The target is aminoglycoside 6'-N-acetyltransferase I from Alkalibacterium.

Target sequence: MKQIFVDVFSAEPWNDKWVDDAQVDSYLKDLTDYGNTLSFVLVDESDAVIGGALGYVTNWWEGREYYIKEFFVKESEQKQGLGSFFMKELSVHLKTLEIDYITLVTDYSVPAFSFYKKNGFKESTETAFMVRRIPD

Starting minibinder sequence: MKLEILENIISIRVGKDGEAELLVRVRDDDGNEYLARARILRLEGNYIYLAIEDDGEDYELPIRLN

Modelled complex:
């Protein structure tokens, strides 16, 4: 999983610049080992990891939600519709768990935006993602 | 035989023709680690319950949401 994650997000358009392997390990541990985490990996017939969905479950007042923190498919597999397949399979299993909503944050300018729209996601019009850098 | 789920990660295997199989990583009494076929049953409290198939037998085991 880690190498596929790094390969996907170190390439265009994200161009992530991880300082070292330990920084990546720490981040992935934050997403899998704490809170209400629920993680899925996509594997091929040889059981090699070819994608992942890392997120957590919240019991919101409108129902259970799965927040996707990271969603990725191996770069060589992205052309074959595996992302949509993975999202579809994920949704089936989440529905079995009575999780009715998937939420995420993505950028307008990356290919992932169109991918999520194609897979049934709708942009929220009533909420904003707010960022404040804490001053030195 | 007793199975133990090793991690809170659920695997989806893509088969030929786009079929999918749900799996979890387990360890048996002999210390062998492998992906076992599973079905998601329900979420109760902080636990997801899985039906895990091994050698013709079904086991119900939980994954704890941390």
């Amino acid at each position: 999983m880690k190498q596929i994650f790094v390969d996907v997000f170190s390439a265009e358009p994200w161009n992530d610049k991880w300082v070292d392997d330990a920084q990546v390990d720490s981040y992935l541990k934050d997403l899998t080992d704490y809170g209400n985490t629920l993680s899925f990996v996509l594997v091929d017939e040889s059981d090699a990891v070819i994608g992942g969905a890392l997120g957590y479950v919240t019991n919101w007042w409108e129902g259970r939600e799965y927040y996707i923190k990271e969603f990725f498919v191996k770069e060589s597999e992205q052309k074959q519709g595996l992302g949509s397949f993975f999202m579809k399979e994920l949704s089936v299993h989440l529905k079995t768990l009575e999780i009715d909503y998937i939420t995420l944050v993505t950028d307008y300018s990356v290919p992932a935006f169109s991918f999520y729209k194609k897979n049934g996601f709708k942009e929220s019009t009533e909420t904003a993602f707010m960022v404040r850098r804490i001053p030195d | 035989m007793k199975l133990e789920i090793l991690e809170n990660i659920i695997s989806i295997r893509v088969g030929k023709d786009g079929e999918a199989e749900l799996l979890v990583r387990v360890r048996d009494d002999d210390g062998n680690e492998y992906l076992a076929r599973a079905r998601i049953l329900r979420l109760e409290g902080n636990y997801i319950y899985l039906a895990i198939e091994d050698d013709g037998e079904d086991y119900e085991l939980p994954i704890r949401l941390n």

Every structure and outcome here reflects a computed view of the interface, not a laboratory measurement.

Does the mutation p.Asn8Thr affect how the binder holds the target? It doesn't appear to: predicted binding is about the same. Asn8, in the binder's first strand, only grazes target Ser39, and threonine, also small and polar, just brushes Ser39 and Thr32. The starting sequence remains the working design.

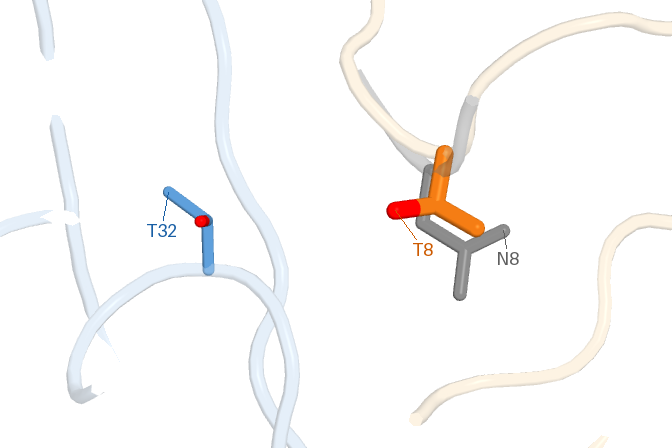
p.Asn8Thr near target Thr32, with the old side chain in gray, the new one in orange and the target in blue. The close-ups each come from a single predicted structure, whose polar contacts are dashed; only those that persist from model to model count as bonds in the text.

Would you expect p.Leu43Ile to help the binder engage the target? Yes, it is predicted to help. Both side chains reach from the binder's third strand to target Arg64 and Leu97, while binder Ile12 loses contact with target Glu89. These contacts don't explain the gain, though a subtly better fit might. Ile43 enters the working design.

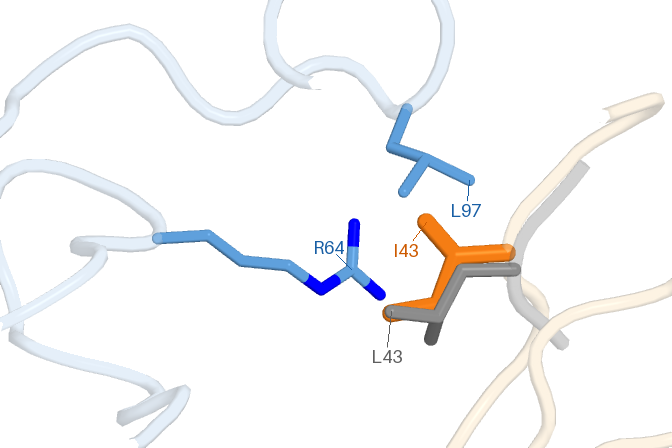
p.Leu43Ile beside target Arg64 and Leu97.

Does p.Leu65Met leave the target bound more firmly? No, less firmly, by prediction. Either residue in this binder loop lies against target Asn36 and Val57. Some contacts appear elsewhere, but binder Asn8 loses its backbone hydrogen bond with target Ser39, and binder Ile12 leaves target Phe40. Leucine, which may fit more compactly, stays.

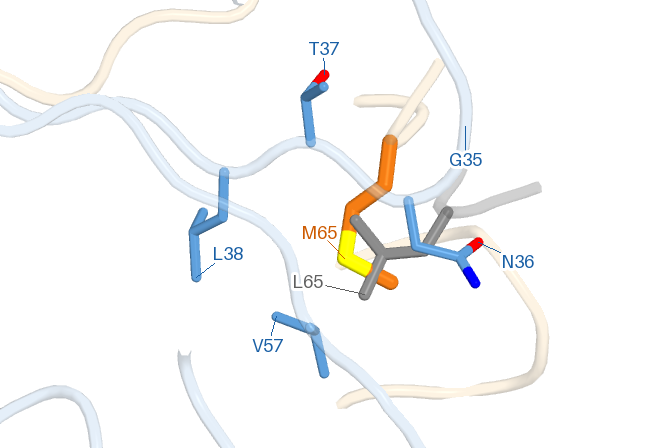
p.Leu65Met with target Asn36, Val57 and their neighbours.

What does p.Asn8Tyr do to binding? It weakens predicted binding. In the current working design, binder Asn8 hydrogen-bonds to the backbone of target Thr37 and pairs backbone to backbone with Ser39. Tyrosine gives up these bonds and only skims Ser39, suggesting that its ring is too bulky here. Asn8 is kept.

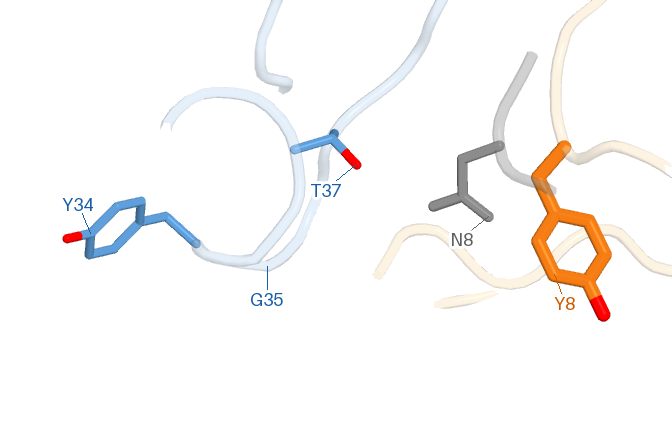
p.Asn8Tyr near target Tyr34, Gly35 and Thr37.

Does p.Ile43Met improve complementarity with the target? Yes, modelled binding improves. The partners are still target Arg64 and Leu97, so the contacts alone give no reason. Methionine's long, flexible chain may settle against them more comfortably than branched isoleucine or leucine. The working design takes Met43.

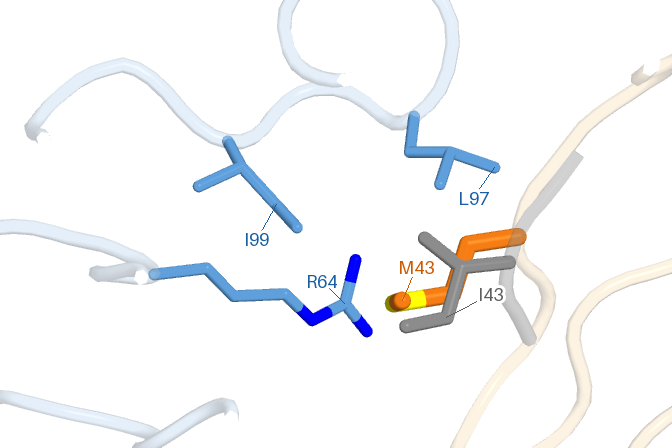
p.Ile43Met with target Arg64, Leu97 and Ile99.

Does p.Ile9Leu change how well the binder binds? It seems to: predicted binding weakens. Leucine keeps isoleucine's contacts with target Ser39 and Val41 and adds Phe40, but binder Asn8 loses its backbone bond with Ser39 and binder Ile12 loses Phe40. Isoleucine branches close to the backbone, which favors strand geometry and may steady this stretch. Ile9 stays.

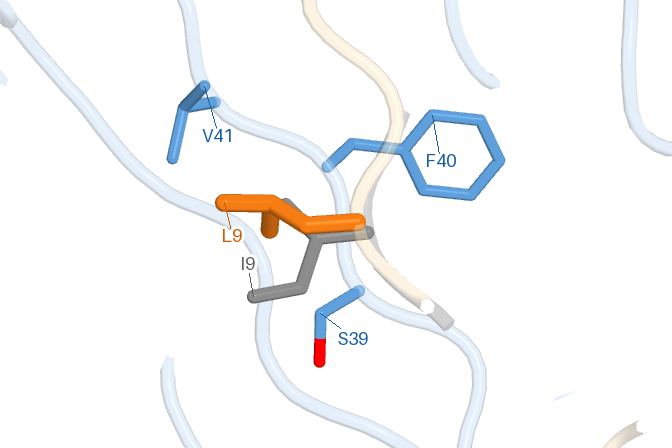
p.Ile9Leu against target Ser39, Phe40 and Val41.

Should p.Ile40Phe help the binder engage the target? No, modelled engagement seems unaffected. Ile40, in the binder's third strand, rests against His93 and Leu97 of a target helix. The ring keeps these and reaches target Phe40, while binder Asn8 loses its bond to target Thr37. There seems to be room for an aromatic but no net benefit, so Ile40 remains.

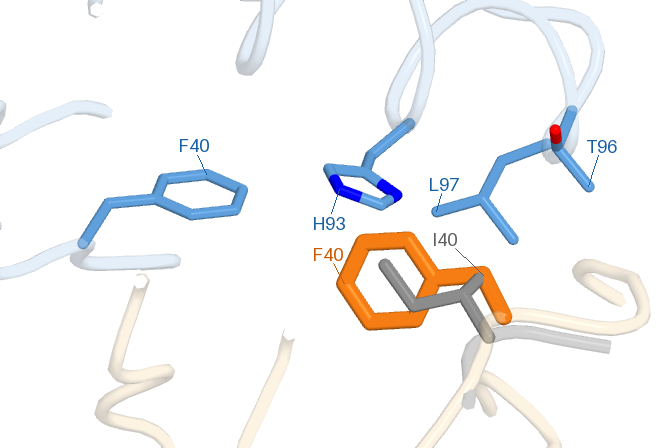
p.Ile40Phe among target Phe40, His93, Thr96 and Leu97.

Is the target held more firmly with p.Leu65Tyr? No, far less firmly, in the prediction. Tyrosine meets target Asn36 and Val57 just as leucine does, and binder Asn8 loses its bond to target Thr37. This hardly explains so large a drop, but a rigid ring may suit the spot even less than methionine. Leu65 is retained.

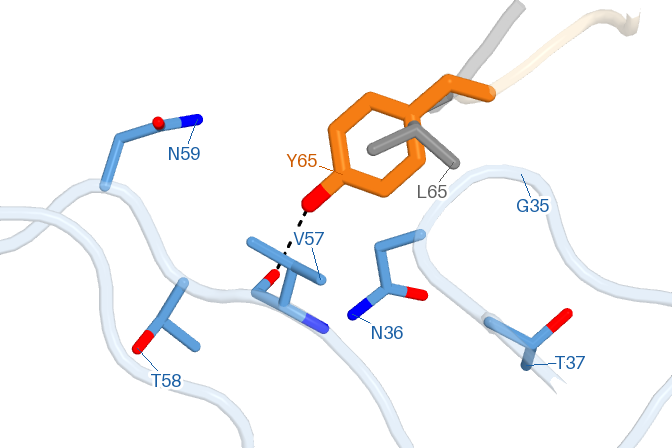
p.Leu65Tyr with target Asn36, Val57 and surrounding residues.

What effect does p.Gly56Asp have on binding? Nothing notable; predicted binding holds steady. Neither residue in this binder loop makes a lasting contact with the target, so the added charge has no evident partner. The step is not carried forward.

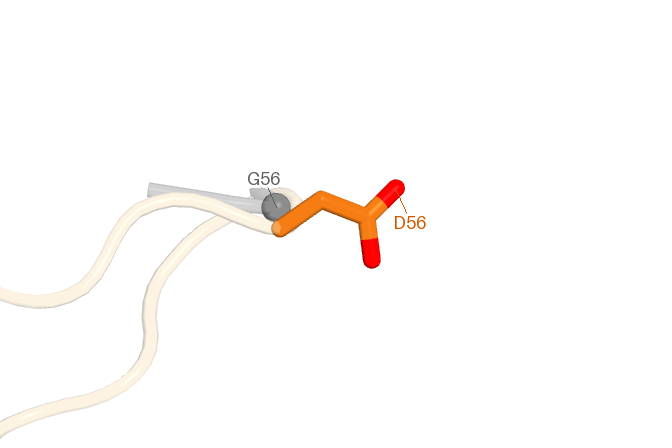
p.Gly56Asp, with no target residue close enough to be drawn.

Does p.Asn8Ile make the interface more complementary? No, computed binding worsens. Isoleucine keeps the backbone pairing with target Ser39 and touches Leu38, but its side chain cannot replace asparagine's hydrogen bonds to the backbone of target Gly35 and Thr37. The binder also shifts, losing contacts with target Glu45 farther along. With threonine tolerated earlier and tyrosine not, a small polar residue seems preferred. Asn8 stays.

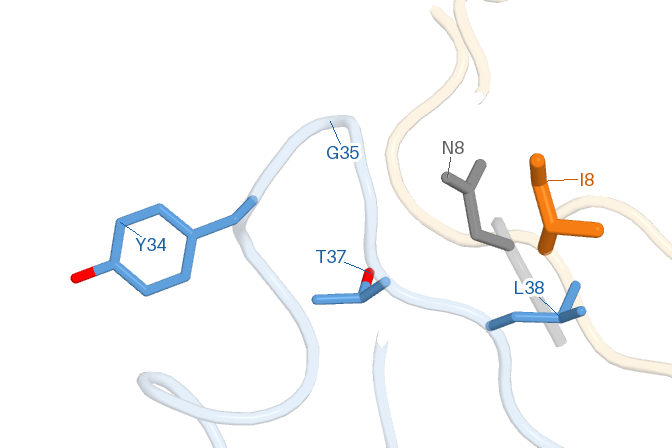
p.Asn8Ile near target Tyr34, Gly35, Thr37 and Leu38.

Does p.Lys16Arg alter binding? Apparently not: the prediction is much the same. Lys16, in the loop after the binder's first strand, leans on target Glu45 and hydrogen-bonds to it through the backbone. Arginine does likewise and adds a salt bridge, which may be worth little if water competes for the charges. Lys16 remains.

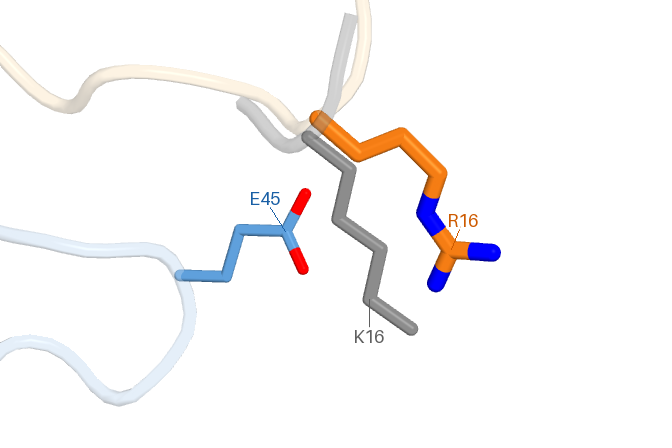
p.Lys16Arg beside target Glu45.

Would you expect p.Ser11Tyr to aid engagement? Yes, the prediction says it should. Ser11, in the binder's first strand, scarcely reaches target Val41, whereas tyrosine sits against it. The ring probably covers nonpolar surface that serine leaves open. Tyr11 joins Met43 in the working design.

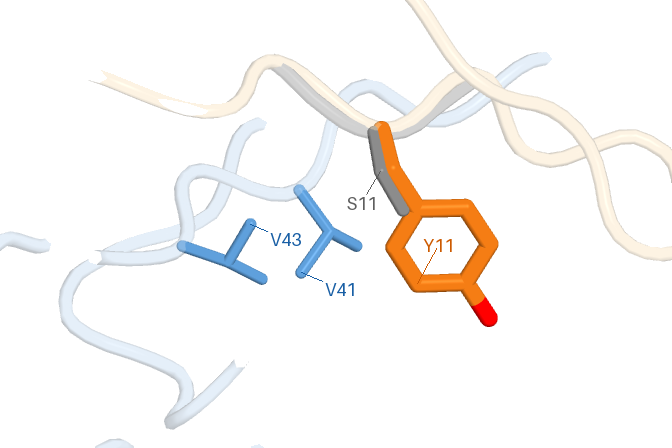
p.Ser11Tyr with target Val41 and Val43.

With Met43 and Tyr11 in place, does p.Leu65Met give a firmer hold? No, the predicted hold is weaker. Methionine again keeps target Asn36 and Val57, and binder Ile12 again loses target Phe40. The repeat suggests that the preference for leucine is not peculiar to one background. Leu65 stays.

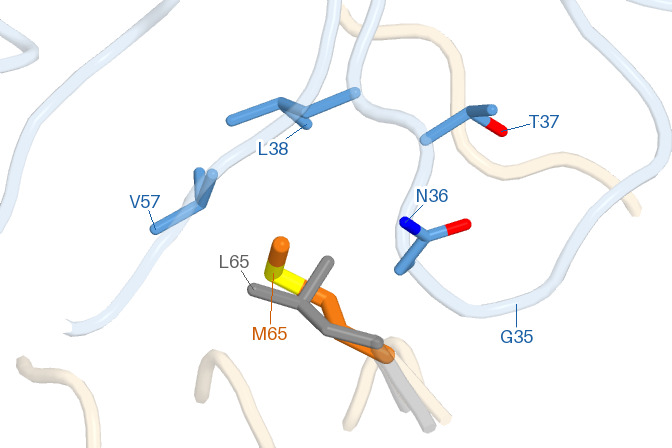
p.Leu65Met near target Asn36, Leu38 and Val57.

What does p.Ile9Arg do to binding? It weakens modelled binding. Arginine keeps target Val41 but loses Ser39, and binder Ile12 loses target Phe40, as it did with leucine at position 9. New contacts from binder Ala20 to target Phe85 and Glu89 evidently don't compensate. Isoleucine's shape again seems to matter, and it is kept.

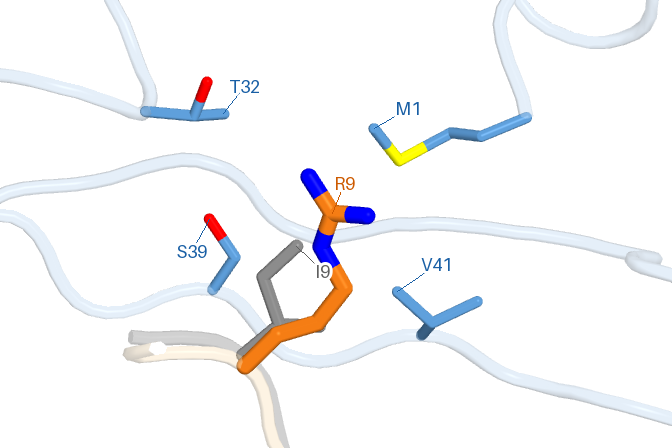
p.Ile9Arg with target Met1, Thr32, Ser39 and Val41.

Does p.Gly15Lys improve the fit to the target? No, predicted binding is essentially unchanged. At the end of the binder's first strand, glycine and lysine both make only glancing contact with target Glu45. Opposite charges are near each other but form no salt bridge. Gly15 remains.

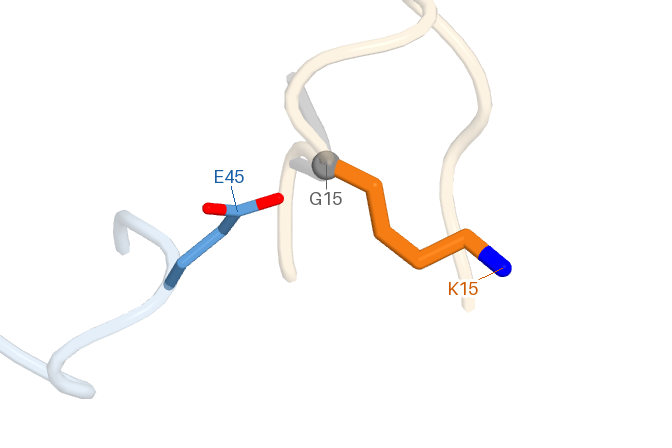
p.Gly15Lys near target Glu45.

Does p.Leu6Ile influence binding? It doesn't appear to, as modelled. This position lies in a loop before the binder's first strand, and neither isomer touches the target consistently, so their difference in shape probably matters little. The working design keeps Leu6.

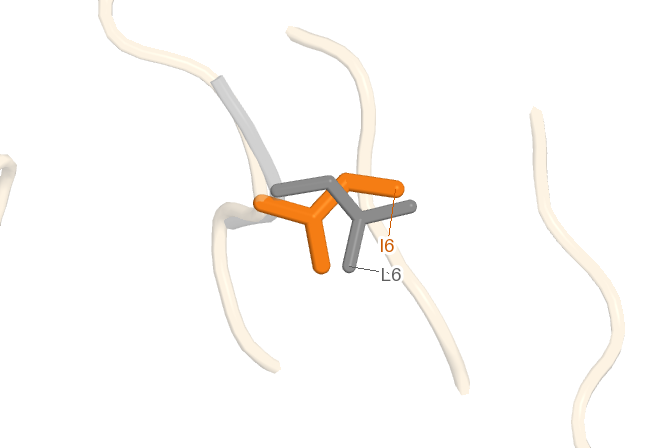
p.Leu6Ile, with no target residue near enough to show.

Should p.Lys16His help the binder engage the target? No, predicted engagement is about the same. Histidine still lies against target Glu45, with a side-chain hydrogen bond in place of the backbone one. Lysine, arginine and histidine seem to serve equally well, and Lys16 stays.

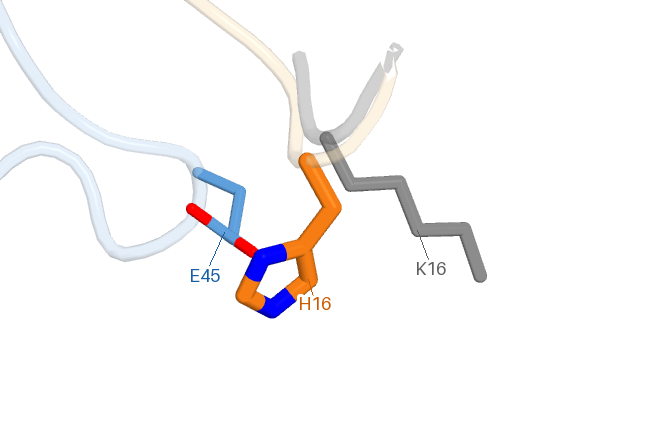
p.Lys16His beside target Glu45.

Is the target bound more firmly with p.Ile48Phe? No, less firmly, according to the prediction. From the binder's fourth strand, both residues contact target Leu38 and Leu97. The unchanged partners don't explain the loss, though the ring may be too large for the space by these leucines. Ile48 is kept.

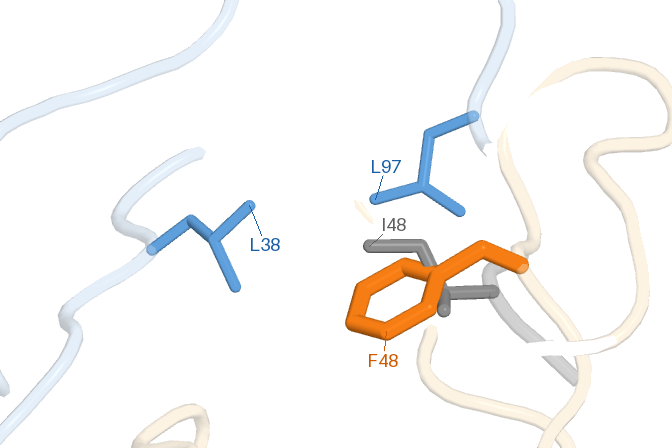
p.Ile48Phe with target Leu38 and Leu97.

The best design overall carries p.Ser11Tyr + p.Leu43Met. It is predicted to bind far better than the starting design, and its modelled interface is a confident one.

Final sequence: MKLEILENIIYIRVGKDGEAELLVRVRDDDGNEYLARARILRMEGNYIYLAIEDDGEDYELPIRLN

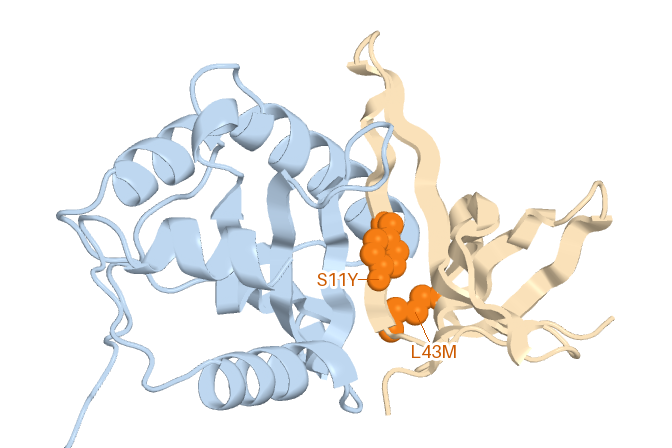
The final complex, with the target in pale blue, the binder in pale orange and the side chains that differ from the start as orange spheres.

The predictions favor a binder whose first strand pairs with the target's, through backbone hydrogen bonds from binder Asn8, Ile10, Ile12 and Val14 to target Ser39, Val41 and Val43. Along that strand they favor a small polar residue at position 8, where asparagine bonds to the target backbone, isoleucine at 9, and tyrosine over serine at 11 to cover target Val41. Binder Ile10, Ile12 and Val14 supply nonpolar contact with target Phe40, Leu42, Phe85 and Phe86, and binder Arg13 forms a salt bridge with target Asp47, though no step tests these four positions.

Around target Leu97, the predictions favor nonpolar side chains of particular shapes: methionine at binder position 43, isoleucine at 48, and either isoleucine or phenylalanine at 40. Leucine is the preferred residue at binder position 65, against target Asn36 and Val57.

The binder mutations to avoid, by prediction, are tyrosine or isoleucine at 8, leucine or arginine at 9, phenylalanine at 48, and methionine or especially tyrosine at 65. The changes tried near target Glu45, at binder positions 15 and 16, and away from the interface, at 6 and 56, offer no predicted gain.